# A nanobody against the strand edge and helix of a Bacillota nuclease

This site on a Bacillota nuclease posed a mixed chemical problem. An exposed strand edge offered backbone hydrogen bonds, a hydrophobic patch lay beside it, and a neighbouring helix ended in polar groups. A binder had to cover the oily surface without stranding those polar groups away from water.

Target sequence: MNEARIEQRLNKKVKEHGGLAIKFVSPGFAGVPDRLVLFNGSKIAFAELKAPAKKLRLLQQKRKKQLEELGFKVYKIDSYEAVDRMLEEMVT

Starting nanobody: EVQLVESGGGLVQPGGSLTLSCAASGFTFGVILQAWYRQAPGKKRELVAGIRDDGRIHYMDSVKGRFTISRDNAKNSVYLQMNSLRAEDTAVYYCARMDINPALEEVVMHWGQGTLVTVSS

Here is the predicted structure of the unmutated complex.
């Protein structure tokens, strides 16, 4: 489990590109993503921070699908590479 | 702090209509999502309809064509017009709102207390 190190990289890399990685707080509503990433120009995405190689739980998948139906991107951030891929997609 | 108050729930016969209202109080810097969720007994809370920050609107498949979400930003209110109601629409309906709080560097999803809709013969 390296969630803390992956979170630190996410925060660092997002901040380096002029964005914010912000805590998402939703009391009483389980399975939602942990973070929201914001960039200039109203670019918004959700980030799920997972330990590497963990499968998505059914509830997390349902919540992800609901957010995607609203048109939000939801990234699974379980590695340093996932952070880098997210940034390439959001800042291009 | 943002507070949300739902109204308009009640008992209605199948095929009937209801309009739900959600009034927000408190101020926010930005709204990412305004939505209605519902929770039937023994089920998980599910998204019914939502309006995004960019104005896009989404409906769950089973309510498309029957429900209409709308908002009045001057009144800080969101509405759900529910037509052709069915027994399976029976649930507690919650309004929800994602707000940006830049002072705390958080996005918070606020929930109302819920309003009960019962569709029964």
């Amino acid at each position: 489990m390296n969630e803390a190190r992956i979170e630190q990289r996410l925060n660092k890399k997002v901040k380096e590109h002029g964005g914010l990685a912000i805590k998402f707080v939703s009391p009483g509503f389980a399975g939602v993503p942990d973070r929201l990433v914001l960039f200039n120009g109203s670019k918004i995405a959700f980030a799920e921070l997972k330990a590497p190689a963990k499968k998505l739980r059914l509830l997390q998948q349902k919540r992800k699908k609901q957010l995607e139906e609203l048109g939000f991107k939801v990234y699974k951030i379980d590695s340093y590479e996932a952070v880098d891929r997210m940034l390439e997609e959001m800042v291009t | 702090e943002v507070q949300l108050v739902e109204s308009g729930g009640g008992l209605v016969q199948p095929g009937g209509s209801l309009t739900l209202s959600c009034a927000a109080s408190g101020f926010t810097f930005g709204v990412i999502l305004q939505a209605w969720y519902r929770q039937a007994p023994g089920k998980k809370r599910e998204l019914v309809a939502g309006i995004r920050d960019d104005g896009r609107i989404h409906y769950m498949d089973s309510v498309k064509g029957r429900f209409t979400i709308s908002r009045d930003n001057a009144k800080n209110s969101v509405y759900l017009q529910m037509n052709s109601l069915r027994a399976e629409d029976t649930a507690v309906y919650y309004c929800a709102r994602m707000d940006i709080n830049p002072a705390l560097e958080e996005v918070v999803m606020h929930w109302g207390q819920g309003t009960l809709v019962t569709v029964s013969s």

All structures and binding outcomes described here were computed predictions, not measurements. Residues are numbered sequentially along each chain, without an antibody numbering scheme. Every substitution was in the nanobody, whose binding loops are CDR1, CDR2 and CDR3. Each variant was compared with the parent sequence, meaning the best design up to that point.

## The strand edge and the helix end

The first variant combined p.Arg56Ser in CDR2 with p.Val107Tyr in CDR3. Of the two designs, the better predicted binder was the parent sequence, which was kept. Binder Val107 had lain against target Ile22, Phe24 and Leu36, its backbone hydrogen-bonded to those of target Lys23 and Val25. Binder Arg56 had only grazed target Gly71. The variant could not be placed reliably, perhaps because a backbone held so close to the strand left no room for tyrosine.

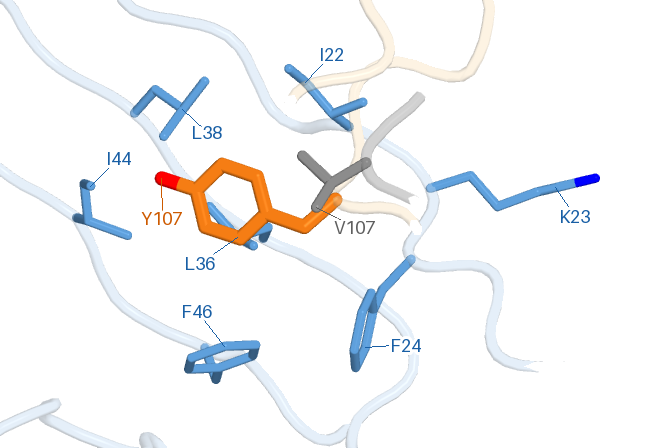
The p.Val107Tyr substitution is overlaid on the parent pose, with the old side chain gray, the new one orange, and target residues including Ile22, Phe24 and Leu36 blue. Here and below, any dashes link polar atoms that lie close in one sampled model; the discussion ignores those that don't recur across predictions.

Predicted binding strength for the variant with p.His58Tyr and p.Val107Ala was higher than for the parent sequence, and both were carried forward. In CDR2, Tyr58 hydrogen-bonded to target Glu69, whose backbone histidine had bonded, and still rested against target Glu69 and Leu70. Binder Ala107 gave up packing with target Ile22 and Phe24 but kept Leu36 and the strand pairing. Its small methyl group may have let the backbones meet more comfortably.

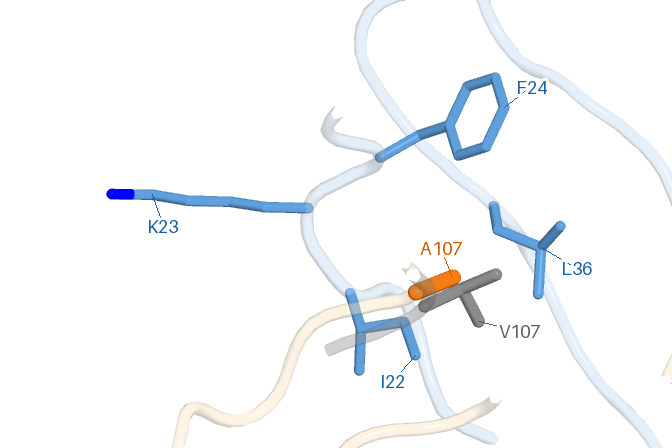
The p.Val107Ala substitution is shown beside target Ile22, Lys23, Phe24 and Leu36.

When it came to p.Arg52Gly with p.Tyr58His, modelled binding got far worse, and the pair was dropped. In CDR2, Arg52 had hydrogen-bonded to the backbone of target Gly71 and leaned on target Phe72. Glycine has no side chain for either job, and no dependable pose emerged. Since binder His58 had been accommodated in the starting design, losing arginine was the likelier cause.

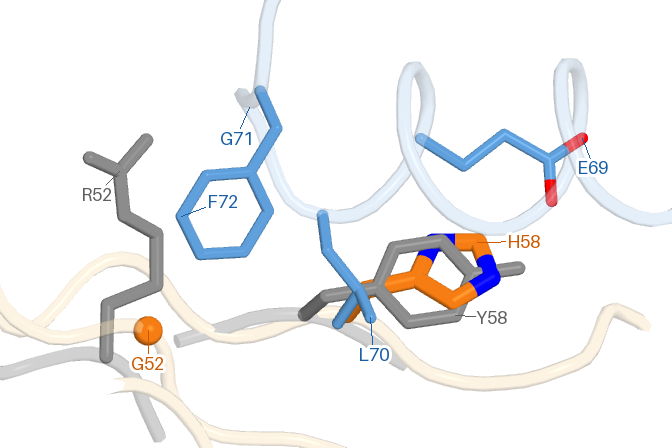
Substitutions p.Tyr58His and p.Arg52Gly appear with target Glu69, Leu70, Gly71 and Phe72.

Between the parent sequence and the variant with p.Gly30Arg and p.Met98Ile, the better predicted binder was the variant, which became the new parent. In CDR1, Arg30 reached target Gly41 and hydrogen-bonded to its backbone, where glycine had made no lasting contact. In CDR3, Ile98 kept methionine's contact with target Phe24 but lost Phe46. Isoleucine is less flexible, so it may have cost less to hold in place.

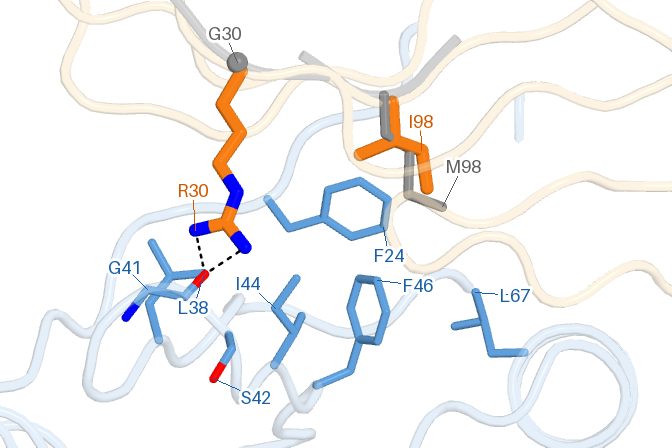
Substitutions p.Met98Ile and p.Gly30Arg appear with target residues including Phe24, Gly41 and Phe46.

Computed binding strength with p.Arg30Gln and p.Tyr58His seemed level with the parent sequence, which stayed. Binder Gln30 let go of target Gly41, His58 again bonded to the backbone of target Glu69, and framework Arg45 gained a backbone hydrogen bond to target Arg63. This hinted that binder Ala107 and Ile98 had mattered more to the earlier gains, although neither was tested alone.

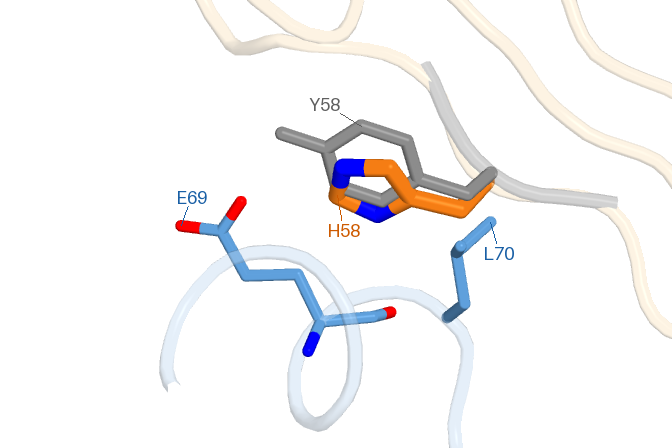
The p.Tyr58His substitution is shown against target Glu69 and Leu70.

With p.Arg52Tyr and p.Glu105Asp, predicted binding got much worse, and neither was kept. No convincing complex formed. Binder Glu105 had only brushed target Ile22 and Lys23, whereas Arg52 had touched target Leu70 and Phe72 and bonded to the Gly71 backbone. Exposed carbonyls at a helix end suit a long, positive hydrogen-bond donor, a role that tyrosine probably could not fill.

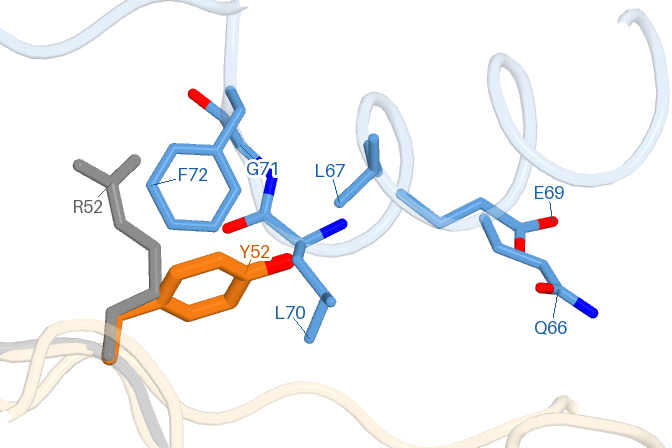
The p.Arg52Tyr substitution is overlaid on the parent pose near target Leu70, Gly71 and Phe72.

## CDR3 and the hydrophobic patch

Of the parent sequence and the variant with p.Glu106Phe and p.Val108Thr, the variant was expected to bind better, and it took over as parent. Binder Glu106 had skimmed target Ile22, Lys23 and Val25, but Phe106 settled against Lys23. Binder Thr108 touched target Val25 as valine had, and binder Leu104 newly met target Leu20. Lysine has a long hydrocarbon stem, which may explain why a ring could suit it better than an opposite charge.

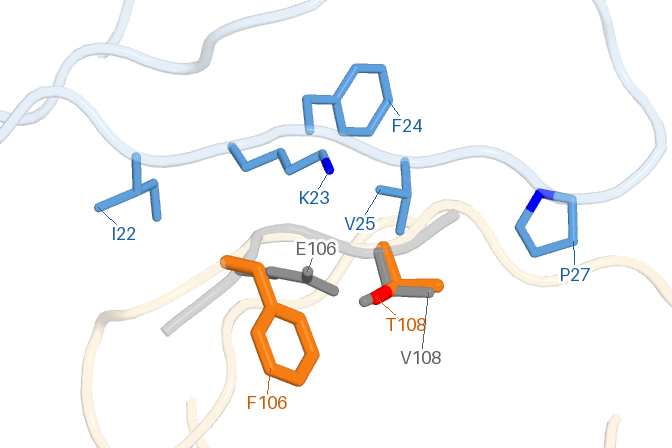
Substitutions p.Val108Thr and p.Glu106Phe appear with target residues including Ile22, Lys23 and Val25.

Predicted affinity with p.Asp53Ala and p.Leu104Gln seemed about equal to that of the parent sequence, which was retained. Binder Ala53 lost a faint contact with target Ile44, while Gln104 still lay against target Leu20, suggesting that this contact did not require leucine. Binder Ile32 picked up target Leu36 and Phe72, and binder Ile100 picked up target Ile22, without evident net benefit.

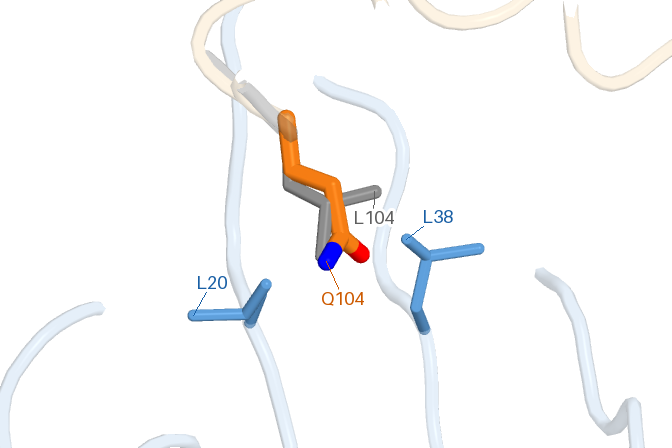
The p.Leu104Gln substitution is shown near target Leu20 and Leu38.

As for p.Gly50Tyr with p.Ile100Asn, modelled binding got far worse, and the parent stood. Binder Gly50 had just reached target Leu70, and Ile100 had covered target Leu38. The variant found no reliable placement. Tyrosine may have crowded the helix, asparagine may have been too polar for the patch, or both.

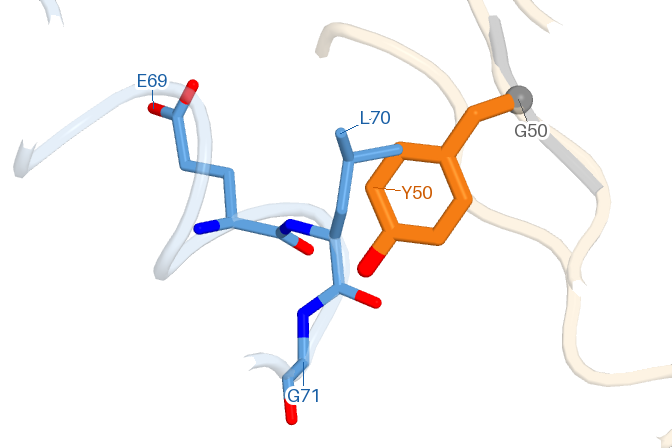
The p.Gly50Tyr substitution is overlaid on the parent pose beside target Glu69, Leu70 and Gly71.

Set against the variant with p.Ile32Leu and p.Ala107Pro, the parent sequence was by far the better predicted binder and remained in place. Binder Ile32 had contacted target Ile44, and Ala107 had paired with the backbone of target Lys23 and Val25. The variant's pose was unresolved. Proline lacks the amide hydrogen needed for full strand pairing, making it the stronger suspect.

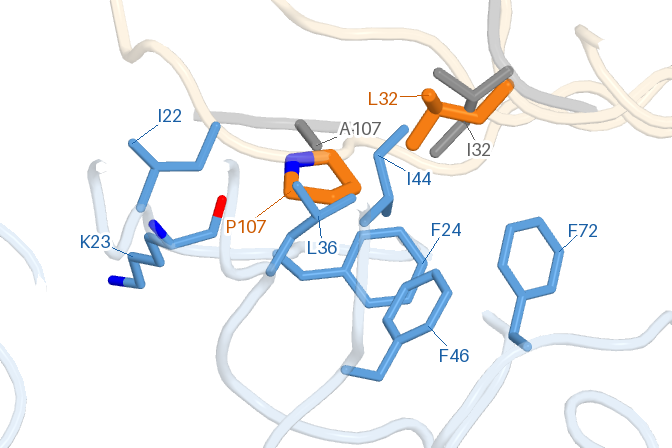
Substitutions p.Ala107Pro and p.Ile32Leu are overlaid on the parent pose near target Lys23, Leu36 and Ile44.

Computed binding strength with p.Ile98Met and p.Phe106Glu was lower than for the parent sequence, so both reversions were discarded. Binder Met98 added target Phe46 to its Phe24 contact, but Glu106 only grazed target Lys23, where the ring had rested. Binder Leu104 lost target Leu20, and binder Met109 lost target Phe29. New hydrogen bonds from binder Arg52 and Glu105 to the target backbone apparently did not compensate.

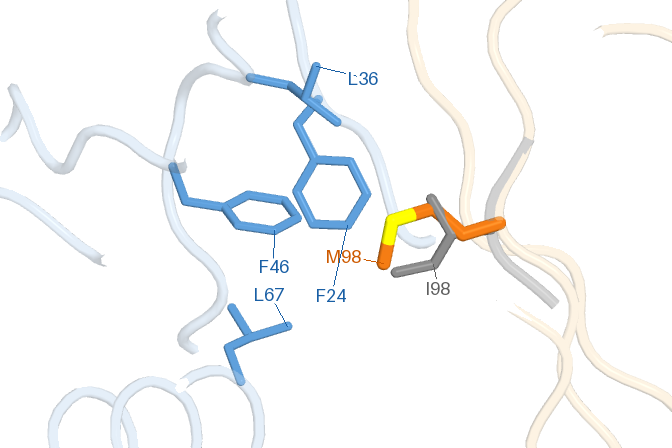
The p.Ile98Met substitution is shown among target Phe24, Leu36, Phe46 and Leu67.

When p.Phe106Glu came with p.Ala107Val, predicted binding got worse, leaving the parent unchanged. Binder Glu106 lay against target Lys23 and Val25, while Val107 kept the strand pairing and traded target Leu36 for Ile22 and Phe24. Despite some added contacts elsewhere, binder Leu104 and Met109 again lost target Leu20 and Phe29, respectively, suggesting that CDR3 sat differently.

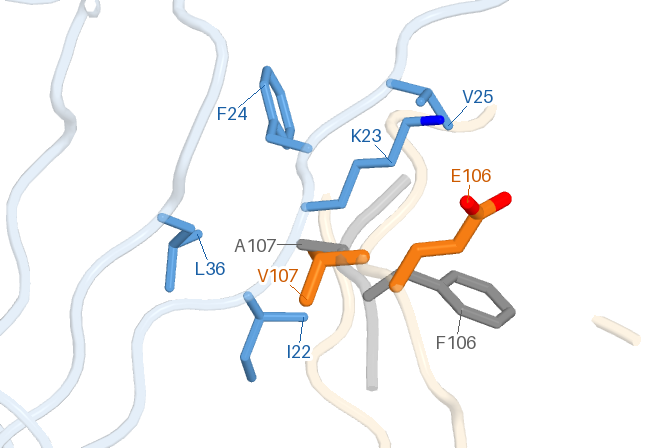
Substitutions p.Ala107Val and p.Phe106Glu appear with target Ile22 through Val25 and Leu36.

## CDR2 and CDR3 on either side of the patch

Of the parent sequence and the variant with p.Arg52Phe and p.Asp53Glu, the parent was predicted to bind far better and was kept. The variant had no trustworthy pose. Binder Asp53 had scarcely touched target Ile44, so the likelier difficulty was that phenylalanine could not replace arginine's hydrogen bond to target Gly71.

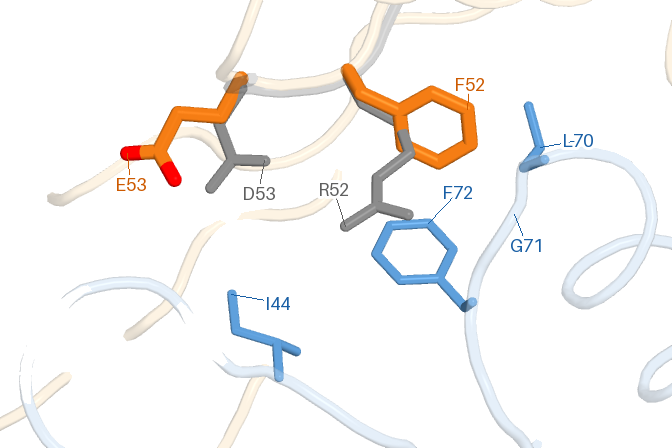
Substitutions p.Arg52Phe and p.Asp53Glu are overlaid on the parent pose near target Ile44, Leu70, Gly71 and Phe72.

Expected binding strength with p.Ile57Lys and p.Phe106Glu was below that of the parent sequence, and neither was adopted. Binder position 57 made no persistent contact before or after, which pointed toward position 106. Glutamate there still touched target Lys23, and binder Glu105 gained a backbone hydrogen bond to that lysine. Yet binder Leu104 once more left target Leu20, so the ring may have helped to position the surrounding loop.

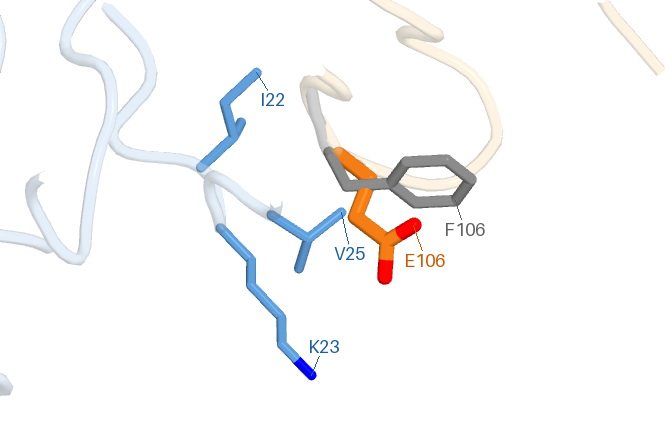
The p.Phe106Glu substitution is shown beside target Ile22, Lys23 and Val25.

With p.Arg52Leu and p.Phe106Leu, computed binding got much worse, and the pair was set aside. No clear binding mode remained. Leucine could not supply the side-chain hydrogen bond from binder Arg52 to target Gly71, a loss that may have masked whether leucine could replace the ring against target Lys23.

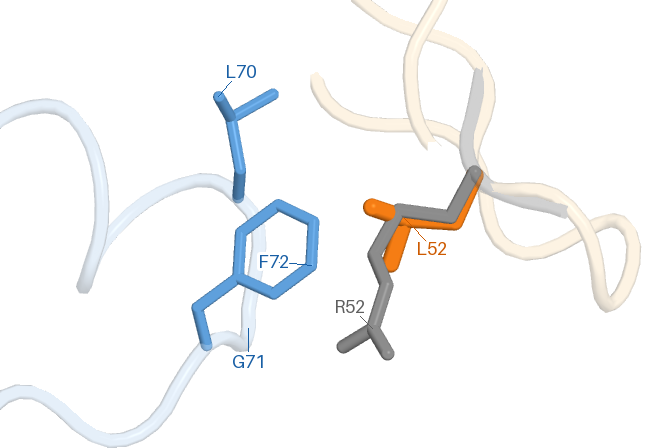
The p.Arg52Leu substitution is overlaid on the parent pose beside target Leu70, Gly71 and Phe72.

Between the parent sequence and the variant with p.Arg52Leu and p.Ala107Trp, the better predicted binder by a wide margin was the parent, which stayed. The variant could not be confidently positioned. Besides removing the donor to target Gly71, it put a very large side chain where alanine had fitted against target Leu36. Either change might have been enough.

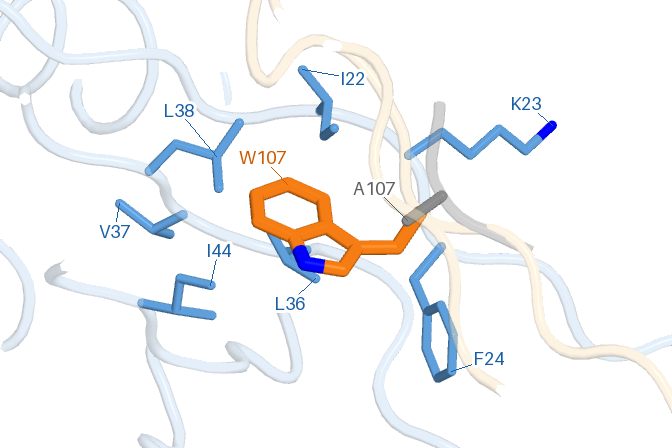
The p.Ala107Trp substitution is overlaid on the parent pose among target residues including Ile22, Phe24 and Leu36.

Modelled binding strength with p.Arg52Trp and p.Phe106Glu was far lower than for the parent sequence, and both were rejected. The replaced residues had engaged target Gly71, Phe72 and Lys23, and the new pose was uncertain. Other variants with binder Glu106 had kept a defined pose, so tryptophan probably failed to stand in for arginine.

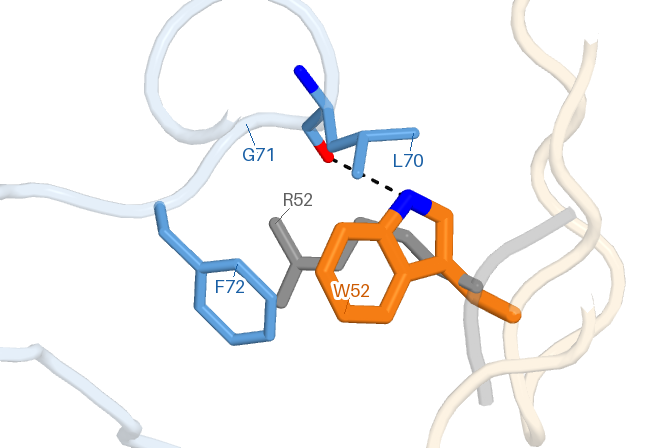
The p.Arg52Trp substitution is shown with target Leu70, Gly71 and Phe72.

When it came to p.Ile98Phe with p.Glu105Trp, predicted binding got far worse, and the parent was retained. Binder Ile98 had rested on target Phe24, while Glu105 had lightly touched target Ile22 and Lys23. Either ring could have been too bulky, but without a credible pose the contacts could not settle the cause.

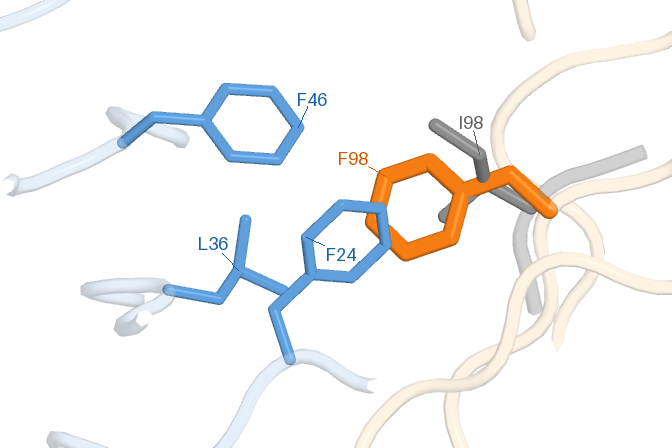
The p.Ile98Phe substitution is shown with target Phe24, Leu36 and Phe46.

## The whole interface

The best design carried p.Gly30Arg, p.His58Tyr, p.Met98Ile, p.Glu106Phe, p.Val107Ala and p.Val108Thr. It was predicted to bind far better than the starting nanobody, with moderate confidence in the modelled interface.

Final nanobody: EVQLVESGGGLVQPGGSLTLSCAASGFTFRVILQAWYRQAPGKKRELVAGIRDDGRIYYMDSVKGRFTISRDNAKNSVYLQMNSLRAEDTAVYYCARIDINPALEFATMHWGQGTLVTVSS

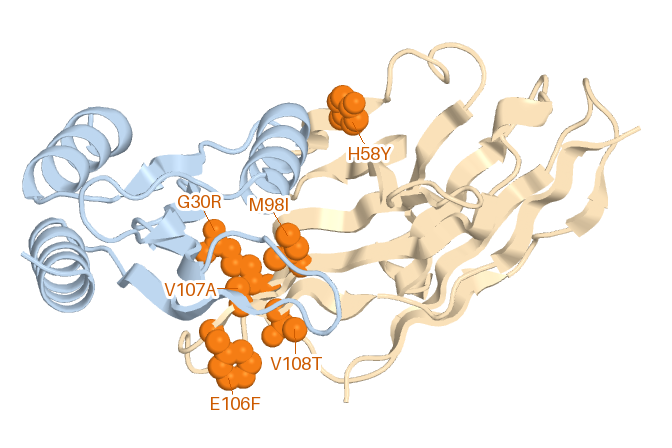
The final complex is shown with the target pale blue, the binder pale orange, and side chains that differ from the start as orange spheres.

The predictions favored a binder held at two places. At the helix end, they favored binder Arg52, bonding to the backbone of target Gly71 and leaning on Phe72. Every variant that replaced it fared far worse, although each carried a second substitution. At the strand edge, they favored backbone pairing of binder Ala107 with target Lys23 and Val25, and of binder Met109 with Val25, with a small side chain at binder position 107.

Around these anchors, the favored design placed binder Ile98 and Ile100 on target Phe24 and Leu38, and the ring of binder Phe106 along target Lys23. Framework Tyr37, Arg45 and Trp111 surrounded target Phe29 but were never varied. Binder positions 30, 53, 58 and 104 looked more forgiving. The predictions argued against proline or large rings at binder position 107 and glutamate at 106, and more tentatively against bulky rings at 50, 98 or 105 and a polar residue at 100.